# An antibody Fv against a ubiquitin-like protease domain from Acereae

An arginine on one of the target's helices marked this site, a positive charge beside a greasy patch of phenylalanine and methionine, with strands and loops nearby. The target was a ubiquitin-like protease family profile domain-containing protein from Acereae, and the binder was an antibody Fv, numbered here sequentially along each chain.

Target: MQLLIPCCVGEPDGHWILCKVNLLDRHIGIFDPTATKKNKKNPFERFRQVMPLRRLLPSIMNRCGFYLSRSEKPRGSMFTVGVSSNPKIPQQVDDCSCGVFIAKYAETAIVKKADWNWGQKEMADYRKELAFQIYINSVVFKSPMQQ

Starting Fv: VH: EVQLQESGPSLVKPSQTLSLTCSVTGDYVEYYDWSWIRKFPGNKLEYMGYIDVEGETSYHPSLKSRISITRDTSKNQYYLQLNSVTTEDTATYYCASRPDQVWGAGTTVTVSS VL: DIVLTQSPATLSVTPGDSVSLSCRASQSVGIDLHWYQQKSHESPRLLIKYANRLASGIPSRFSGSGSGTDFTLSINSVETEDFGMYFCQQHYDNHPTFGGGTKLEIK

The predicted pose of the binder on its target:
């Protein structure tokens, strides 16, 4: 059981990361398309904006009936965090693809046998595929007739 | 991939301070929680404590008065300091990621006069 | 502290046998029970996480079961590389603890 939370972090220009929350493992995986860039002065600083989740998720789960619905004793301990900066997850080489990268991260993480063997080269085609999928799955609202 | 390597003295005299270093390669030390675990003669394991991604620590209550876990992000290392050791502290010391998925090779420390 | 009691302390088997190792917790730990293997002169290796989830790269002959206080690690058709120490660990609260271990040895 997991949550995939896209987060815009940093100031003022914002940067997209994906938080993969595993509710059973009580772990938050941070997927950052720029996690391995050497120019960061303090690479962890921008993740501080999502750190409150470590402490709040136990309370939220209890209030939402997560433990009751599973006949489990409530747990108050904080979630663990890890940044997925391992070279096995794809990293962007430009300054503008973070949103497309986290969309592909999320798509990849949903699949049971995920293939993480993709990268910047695939992003141009992936943008086109996303635009196409949005177009063919869109609903056009017409006042006298709905489709 | 993340790799962990412990280093430090193999022999420490009673009442001295045991200081161990864990060198982290393949990732940034500030990206994960890191723990120290020891195995006593007789194969009993003890979870000593951890340092989290925010630099906050948590220690086993029996060790709280004499243990310190710290890190140095510029060297990509984290450290164990155990004060006032006795022969009961003779063990193999491991560094490990939290939740304990990657372990170092371990370093054996003997506390003996 | 939550005490984990492993049994048996030693289990002598021949390759090809199927075995089960027990871990009992002094209070409920839900599914926060994990199994490690430690072979001679090696570091511990995670086998099973959260009671029944096989860790990455671990052969399917290993499996875990249980919840609450009673947990079992099963090895279907033991291979020669499987001999060594097996530990359970809980991290249900802020003070993780380990069981005393089960030594799996060749008969």
């Amino acid at each position: 059981m997991q949550l995939l939370i896209p987060c815009c972090v940093g100031e003022p220009d914002g940067h997209w990361i994906l938080c993969k929350v595993n509710l059973l493992d009580r772990h938050i995986g941070i997927f950052d398309p720029t996690a391995t860039k050497k120019n960061k002065k303090n690479p962890f600083e921008r993740f501080r904006q999502v750190m409150p989740l470590r402490r709040l998720l136990p309370s939220i789960m209890n209030r939402c009936g997560f433990y009751l619905s599973r006949s489990e004793k409530p747990r108050g301990s904080m979630f663990t965090v890890g940044v997925s900066s391992n070279p096995k997850i794809p990293q962007q080489v430009d300054d503008c693809s973070c949103g497309v990268f986290i969309a592909k991260y999320a798509e990849t993480a949903i699949v049971k046998k995920a293939d993480w063997n993709w990268g910047q080269k695939e992003m141009a085609d992936y943008r086109k595929e996303l635009a196409f999928q949005i177009y063919i799955n869109s609903v056009v609202f017409k006042s006298p007739m709905q489709q | 991939e993340v790799q962990l390597q412990e280093s430090g003295p193999s022999l420490v005299k009673p009442s001295q301070t045991l200081s161990l270093t864990c060198s982290v390669t393949g990732d940034y030390v500030e990206y994960y929680d890191w723990s120290w675990i020891r195995k006593f003669p007789g194969n009993k394991l003890e979870y000593m404590g951890y340092i989290d991604v925010e630099g906050e620590t948590s220690y086993h209550p029996s060790l709280k008065s004499r243990i310190s876990i710290t890190r140095d992000t510029s060297k990509n290392q984290y450290y164990l300091q155990l004060n006032s050791v006795t022969t009961e502290d003779t063990a193999t010391y491991y560094c490990a990621s939290r939740p304990d998925q990657v372990w170092g090779a371990g370093t054996t420390v003997t506390v003996s006069s | 502290d939550i005490v984990l009691t492993q049994s048996p302390a030693t289990l002598s088997v021949t390759p090809g046998d199927s075995v089960s190792l027990s871990c009992r917790a002094s209070q409920s730990v839900g599914i926060d029970l994990h199994w490690y293997q430690q072979k001679s002169h090696e570091s511990p290796r995670l086998l099973i996480k959260y009671a029944n989830r096989l860790a990455s790269g671990i052969p399917s002959r290993f499996s875990g079961s249980g919840s609450g206080t009673d947990f079992t690690l099963s090895i279907n058709s033991v291979e020669t590389e499987d001999f060594g120490m097996y530990f359970c660990q809980q991290h249900y609260d802020n003070h993780p603890t380990f069981g005393g271990g089960t030594k799996l040895e060749i008969k």

All structures and binding effects were computed, and experiments would be needed to confirm them.

The starting design was the first lead. Its heavy-chain Asp52 and Glu54 paired with that arginine, target Arg54, while heavy-chain Tyr31 lay against target Val83. The light chain reached target Asp25 and Arg75. Substitutions came in pairs, so neither partner's effect was isolated.

## The light-chain edge

Heavy-chain Arg98Pro with light-chain Tyr50Trp was predicted to bind far more weakly. Arg98 had sat near the like charge of target Arg54, and Tyr50 had hydrogen-bonded to the backbone of target Asp25. The mutant had no reliable pose, though proline may have distorted CDR-H3.

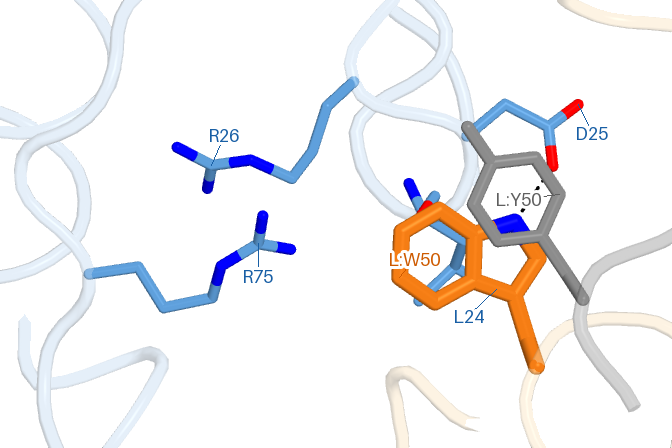
Light-chain Tyr50Trp near target Leu24 and Asp25, with the old side chain gray, the new one orange and target residues blue. Here and below, any dashes link polar atoms that lie close in one sampled model; the description keeps to bonds found in a majority of the models.

Predicted affinity was higher with light-chain Tyr50Pro and Tyr92Phe, and both entered the current lead. Pro50 gave up the Asp25 contacts and only grazed target Leu24. In CDR-L3, Phe92 kept its backbone hydrogen bond and packing with target Arg75 and added Lys73, plausibly because a nonpolar ring suited the aliphatic stems of these basic residues.

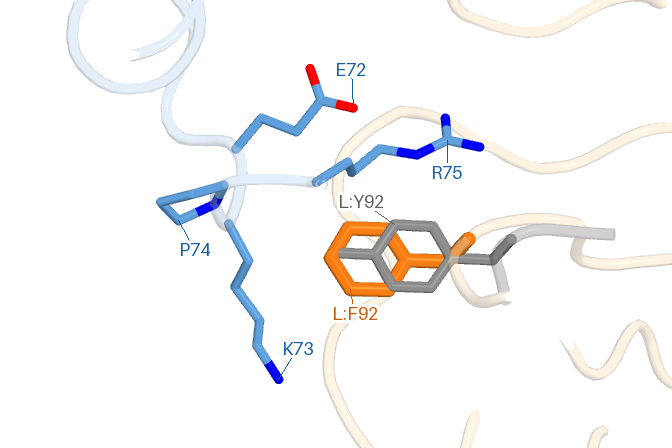
Light-chain Tyr92Phe beside target Lys73, Pro74 and Arg75.

## The helical face and its flanks

Heavy-chain Glu54Tyr with light-chain Phe92Asp was computed to be unfavorable. In CDR-H2, Tyr54 packed against target Arg48 and Met51 but gave up the salt bridge to Arg54. Asp92 paired with target Lys73 while losing the ring's packing and the bond to Arg75, apparently a poor exchange.

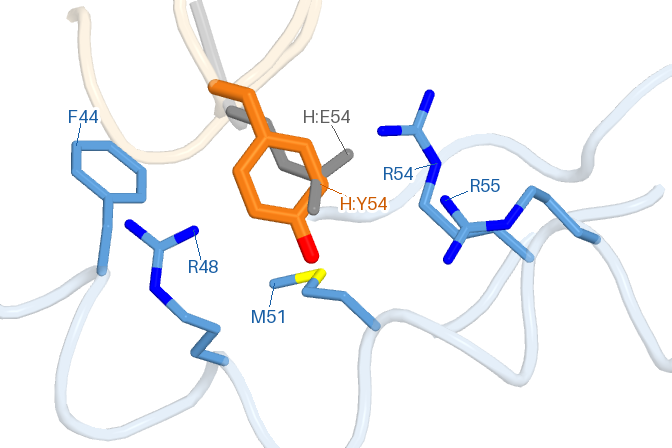
Heavy-chain Glu54Tyr near target Arg48, Met51 and Arg54.

With heavy-chain Asp52Glu and Glu54Lys, predicted affinity was far lower. Both original acids had paired with target Arg54. No dependable pose emerged, but lengthening one and reversing the other's charge could have put repulsion in place of attraction.

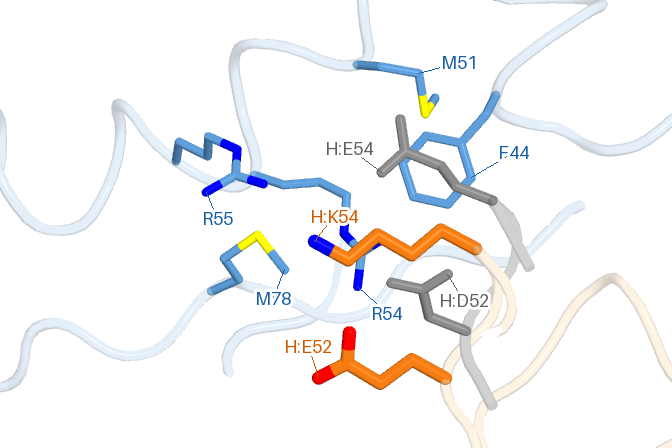
Heavy-chain Asp52Glu and Glu54Lys by target Met51, Arg54 and Arg55.

The mutant carrying heavy-chain Tyr32Asn and light-chain Asp32Lys was predicted to bind much more weakly. Tyr32 had covered target Gly82 and bonded to the Val83 backbone, while Asp32 had formed a salt bridge with target Arg75. The complex could not be modelled convincingly, and lysine facing arginine was one likely cause.

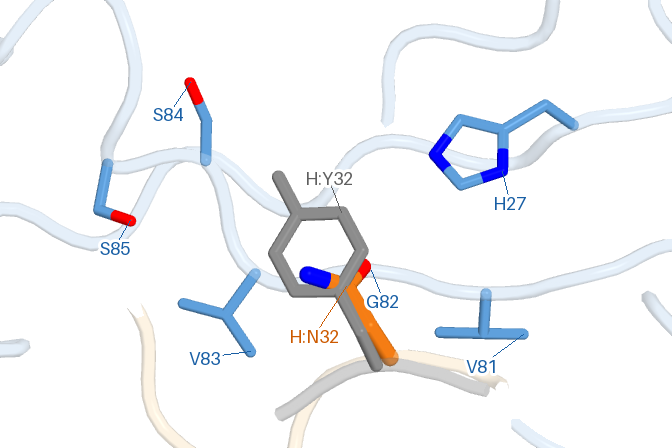
Heavy-chain Tyr32Asn, laid onto the earlier design's pose, near target Gly82 and Val83.

Heavy-chain Glu54Trp with light-chain His91Trp gave a lower predicted affinity. Trp54 retained the packing on target Phe44 and Met51 without the Arg54 salt bridge, and Trp91 merely kept a backbone bond to target Arg75. The extra bulk seemed to buy nothing, and heavy-chain Tyr31 lost its bond to target Ala35.

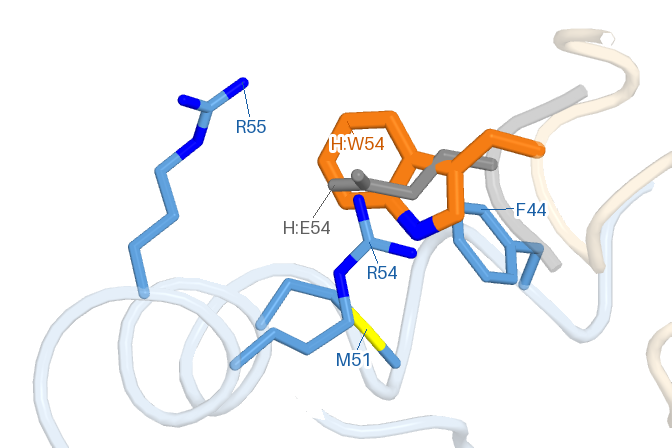
Heavy-chain Glu54Trp beside target Phe44, Met51 and Arg54.

## The strands and neighboring loops

Heavy-chain Asp33Glu and Pro99Arg together were computed to be favorable and joined the current lead. Glu33, one methylene longer, kept the salt bridge to target Arg54 while reaching Thr80 and the Val81 backbone. In CDR-H3, Arg99 still packed on target His27 and added a salt bridge to Asp25. The added reach presumably outweighed heavy-chain Tyr32's lost contacts with the strand.

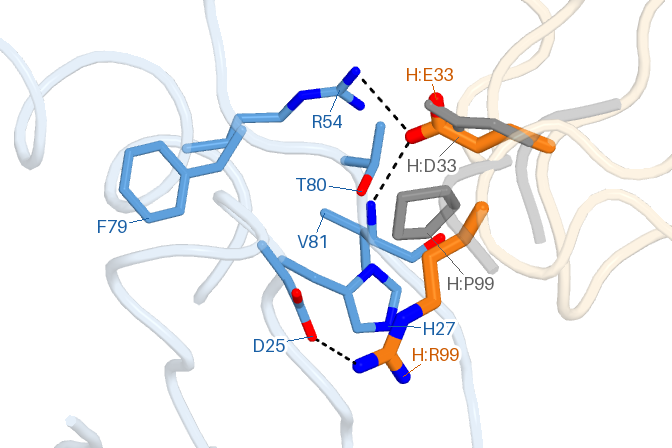
Heavy-chain Asp33Glu and Pro99Arg with target Asp25, His27, Arg54, Thr80 and Val81.

Predicted affinity was much lower for heavy-chain Glu30Lys with Tyr31Arg. Glu30 had rested on target Pro43, while Tyr31 had packed against target Ala35, Pro43, Val83 and Ser85 and bonded to the Ala35 and Val83 backbones. No trustworthy pose was found; added positive charge in CDR-H1 perhaps suited this basic neighborhood poorly.

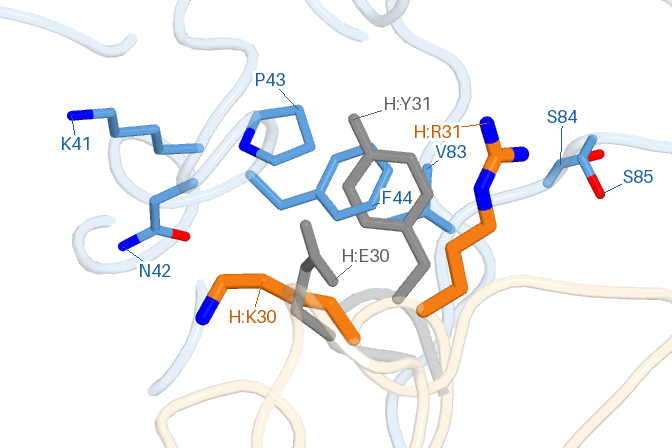
Heavy-chain Glu30Lys and Tyr31Arg near target Lys41, Pro43 and Val83.

Heavy-chain Tyr31Leu with light-chain Phe92Leu was computed to be strongly unfavorable. Leu31 packed on target Pro43, Phe44 and Val83 but lost both hydrogen bonds, and Leu92 touched target Arg75 without Lys73. The salt bridge from heavy-chain Arg99 also went. Hydrophobicity alone apparently could not stand in for these rings.

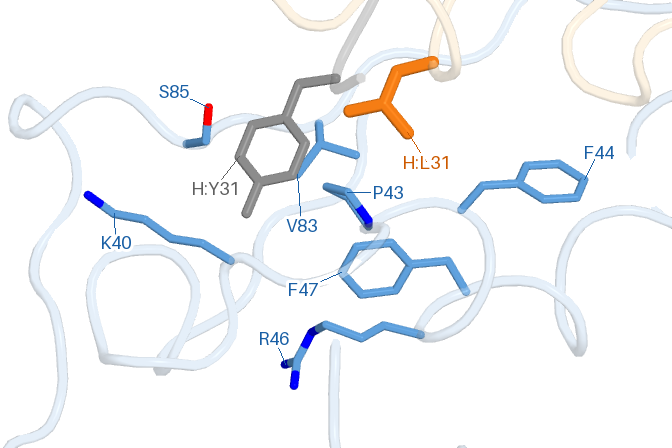
Heavy-chain Tyr31Leu among target Pro43, Phe44 and Val83.

Paired with light-chain Asn94Asp, heavy-chain Tyr31Arg was predicted to bind more weakly. Arg31 preserved both hydrogen bonds but no longer packed on target Pro43 or Ser85, and heavy-chain Glu54 lost a salt bridge to target Arg55. Light-chain residue 94 only brushed target Ser77 in either form. The tyrosine's packing therefore seemed to matter alongside its bonds.

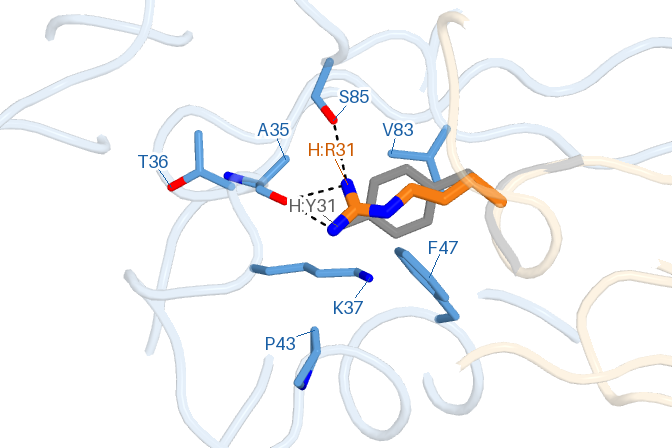
Heavy-chain Tyr31Arg near target Ala35, Val83 and Ser85.

Heavy-chain Tyr28Asp with Val53Pro lowered predicted affinity. Residue 28 lost its faint contact with target Thr36 and Ser85, and Pro53 traded target Met51 for Phe44 while keeping Val81. Heavy-chain Tyr32 regained the strand, but Tyr31 lost Ala35's backbone bond and Glu54 its Arg55 partner, suggesting that the loops had resettled less well.

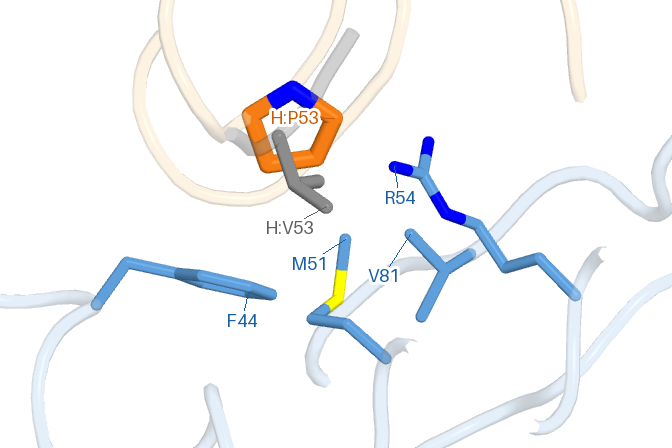
Heavy-chain Val53Pro by target Phe44, Met51 and Val81.

The combination of heavy-chain Arg99Thr and light-chain Arg53Met was computed to be unfavorable. Thr99 still packed on target His27, while Met53 scarcely reached target Leu24. Both salt bridges to target Asp25 vanished, and leaving that acid unpaired probably contributed.

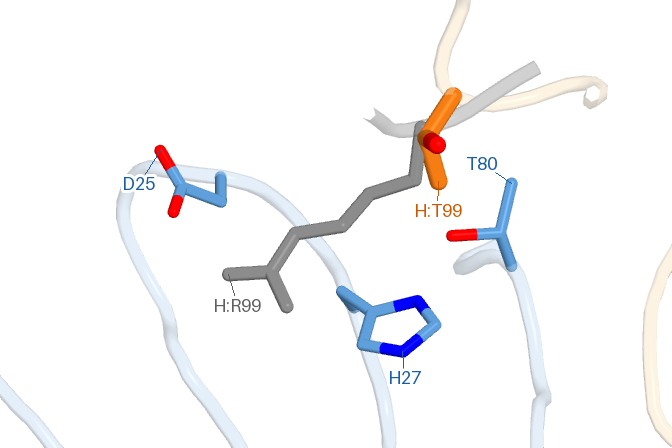
Heavy-chain Arg99Thr near target Asp25, His27 and Thr80.

## The hydrophobic patch and its rim

The heavy-chain Glu30Asp and Glu54Ile mutant was predicted to bind more tightly and became the current lead. Asp30 left target Pro43 and only skimmed Val83. Ile54 gave up the salt bridges to target Arg54 and Arg55 and packed against Phe47, Arg48 and Met51. The pose shifted: heavy-chain Glu56 paired with target Arg48 and light-chain Asn94 bonded to the target Met78 backbone, although heavy-chain Arg99 let go of Asp25. A compact, branched side chain may have fitted the helix better than the aromatics had.

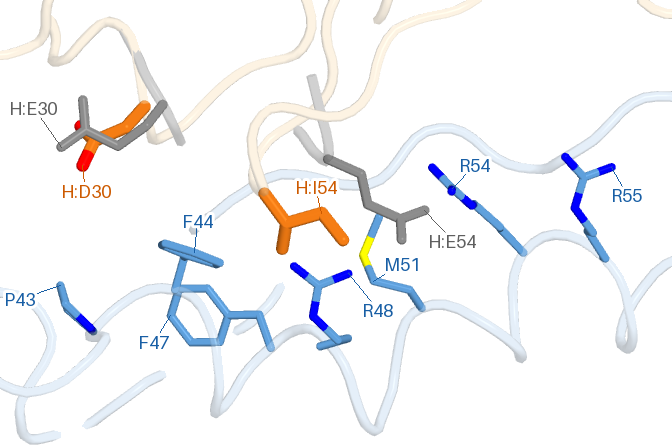
Heavy-chain Glu30Asp and Glu54Ile near target Pro43, Phe47, Arg48 and Met51.

For heavy-chain Tyr31Thr with Ile54Tyr, predicted affinity was far lower. The pair replaced both the ring lying on target Val83 and Ser85 and the isoleucine against Phe47. With no credible pose, the loss could not be traced to particular contacts.

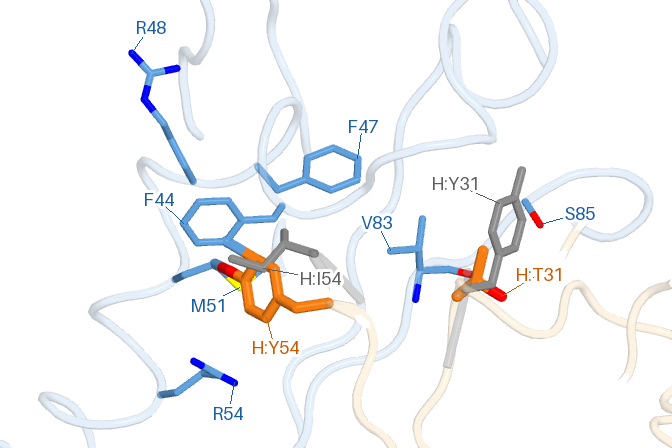
Heavy-chain Tyr31Thr and Ile54Tyr with target Phe47, Met51, Val83 and Ser85.

Heavy-chain Val53His with light-chain Ser28Asp was predicted to bind more weakly. His53 kept valine's contacts with target Met51 and Val81, and Asp28 turned a glancing touch on target Lys73 into packing and a backbone bond. However, heavy-chain Ile54 lost Phe47, heavy-chain Glu33 its Val81 packing and light-chain Asn94 its Met78 bond, perhaps because the larger histidine displaced the Fv.

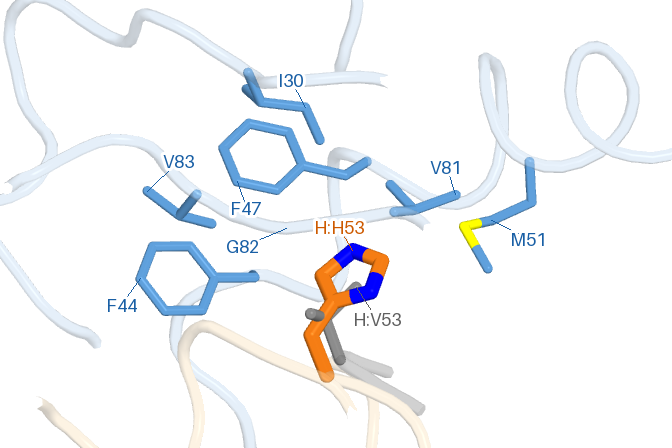
Heavy-chain Val53His among target Phe47, Met51 and Val81.

Heavy-chain Asp27Glu with Asp52Ile left predicted affinity essentially unchanged and was not carried forward. Glu27 lost the hydrogen bond to target Ser85, where heavy-chain Tyr28 now packed. Ile52 packed against target Arg54 instead of pairing with it, so that salt bridge appeared replaceable in this pose.

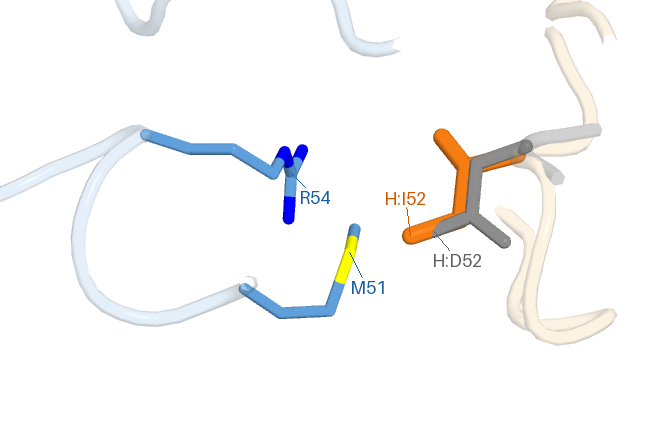
Heavy-chain Asp52Ile beside target Met51 and Arg54.

Heavy-chain Tyr31Phe with Asp52Arg was computed to be highly unfavorable, and no reliable pose was obtained. Phenylalanine lacked the hydroxyl that probably bonded to the target Ala35 backbone, and arginine replaced an acid facing target Arg54. Either change could have been responsible.

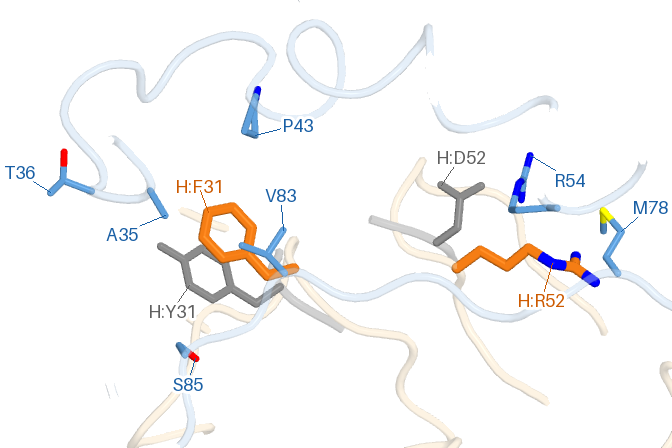
Heavy-chain Tyr31Phe and Asp52Arg near target Ala35, Arg54 and Val83.

## The interface as a whole

The best design carried heavy-chain Glu30Asp, Asp33Glu, Glu54Ile and Pro99Arg with light-chain Tyr50Pro and Tyr92Phe. Its predicted affinity was far higher than the starting design's, and its interface was modelled with moderate confidence.

Final Fv: VH: EVQLQESGPSLVKPSQTLSLTCSVTGDYVDYYEWSWIRKFPGNKLEYMGYIDVIGETSYHPSLKSRISITRDTSKNQYYLQLNSVTTEDTATYYCASRRDQVWGAGTTVTVSS VL: DIVLTQSPATLSVTPGDSVSLSCRASQSVGIDLHWYQQKSHESPRLLIKPANRLASGIPSRFSGSGSGTDFTLSINSVETEDFGMYFCQQHFDNHPTFGGGTKLEIK

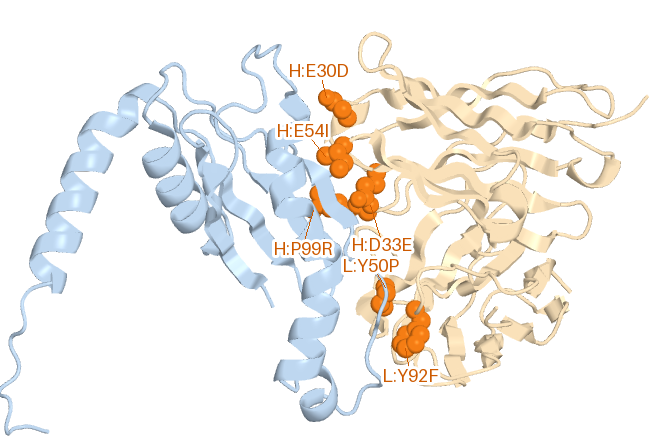
The final complex, with the target pale blue, the binder pale orange and side chains that differ from the start as orange spheres.

On the heavy chain, the predictions favored tyrosine at 31, combining packing with hydrogen bonds at target Ala35 and Val83, and glutamate at 33 to reach the Val81 backbone. They favored compact hydrophobes at 53 and 54 against target Val81, Met51 and Phe47, with acids at 52 and 56 facing Arg54 and Arg48, though isoleucine was tolerated at 52. Arginine at 99 lay against target His27.

On the light chain, they favored phenylalanine at 92 along target Lys73 to Arg75, aspartate at 32 opposite Arg75 and arginine at 53 opposite Asp25.

Within the limits of paired substitutions, the predictions argued against replacing heavy-chain Tyr31, putting large rings at heavy-chain 54, leaving target Asp25 unpaired, or facing target Arg54 or Arg75 with new positive charge.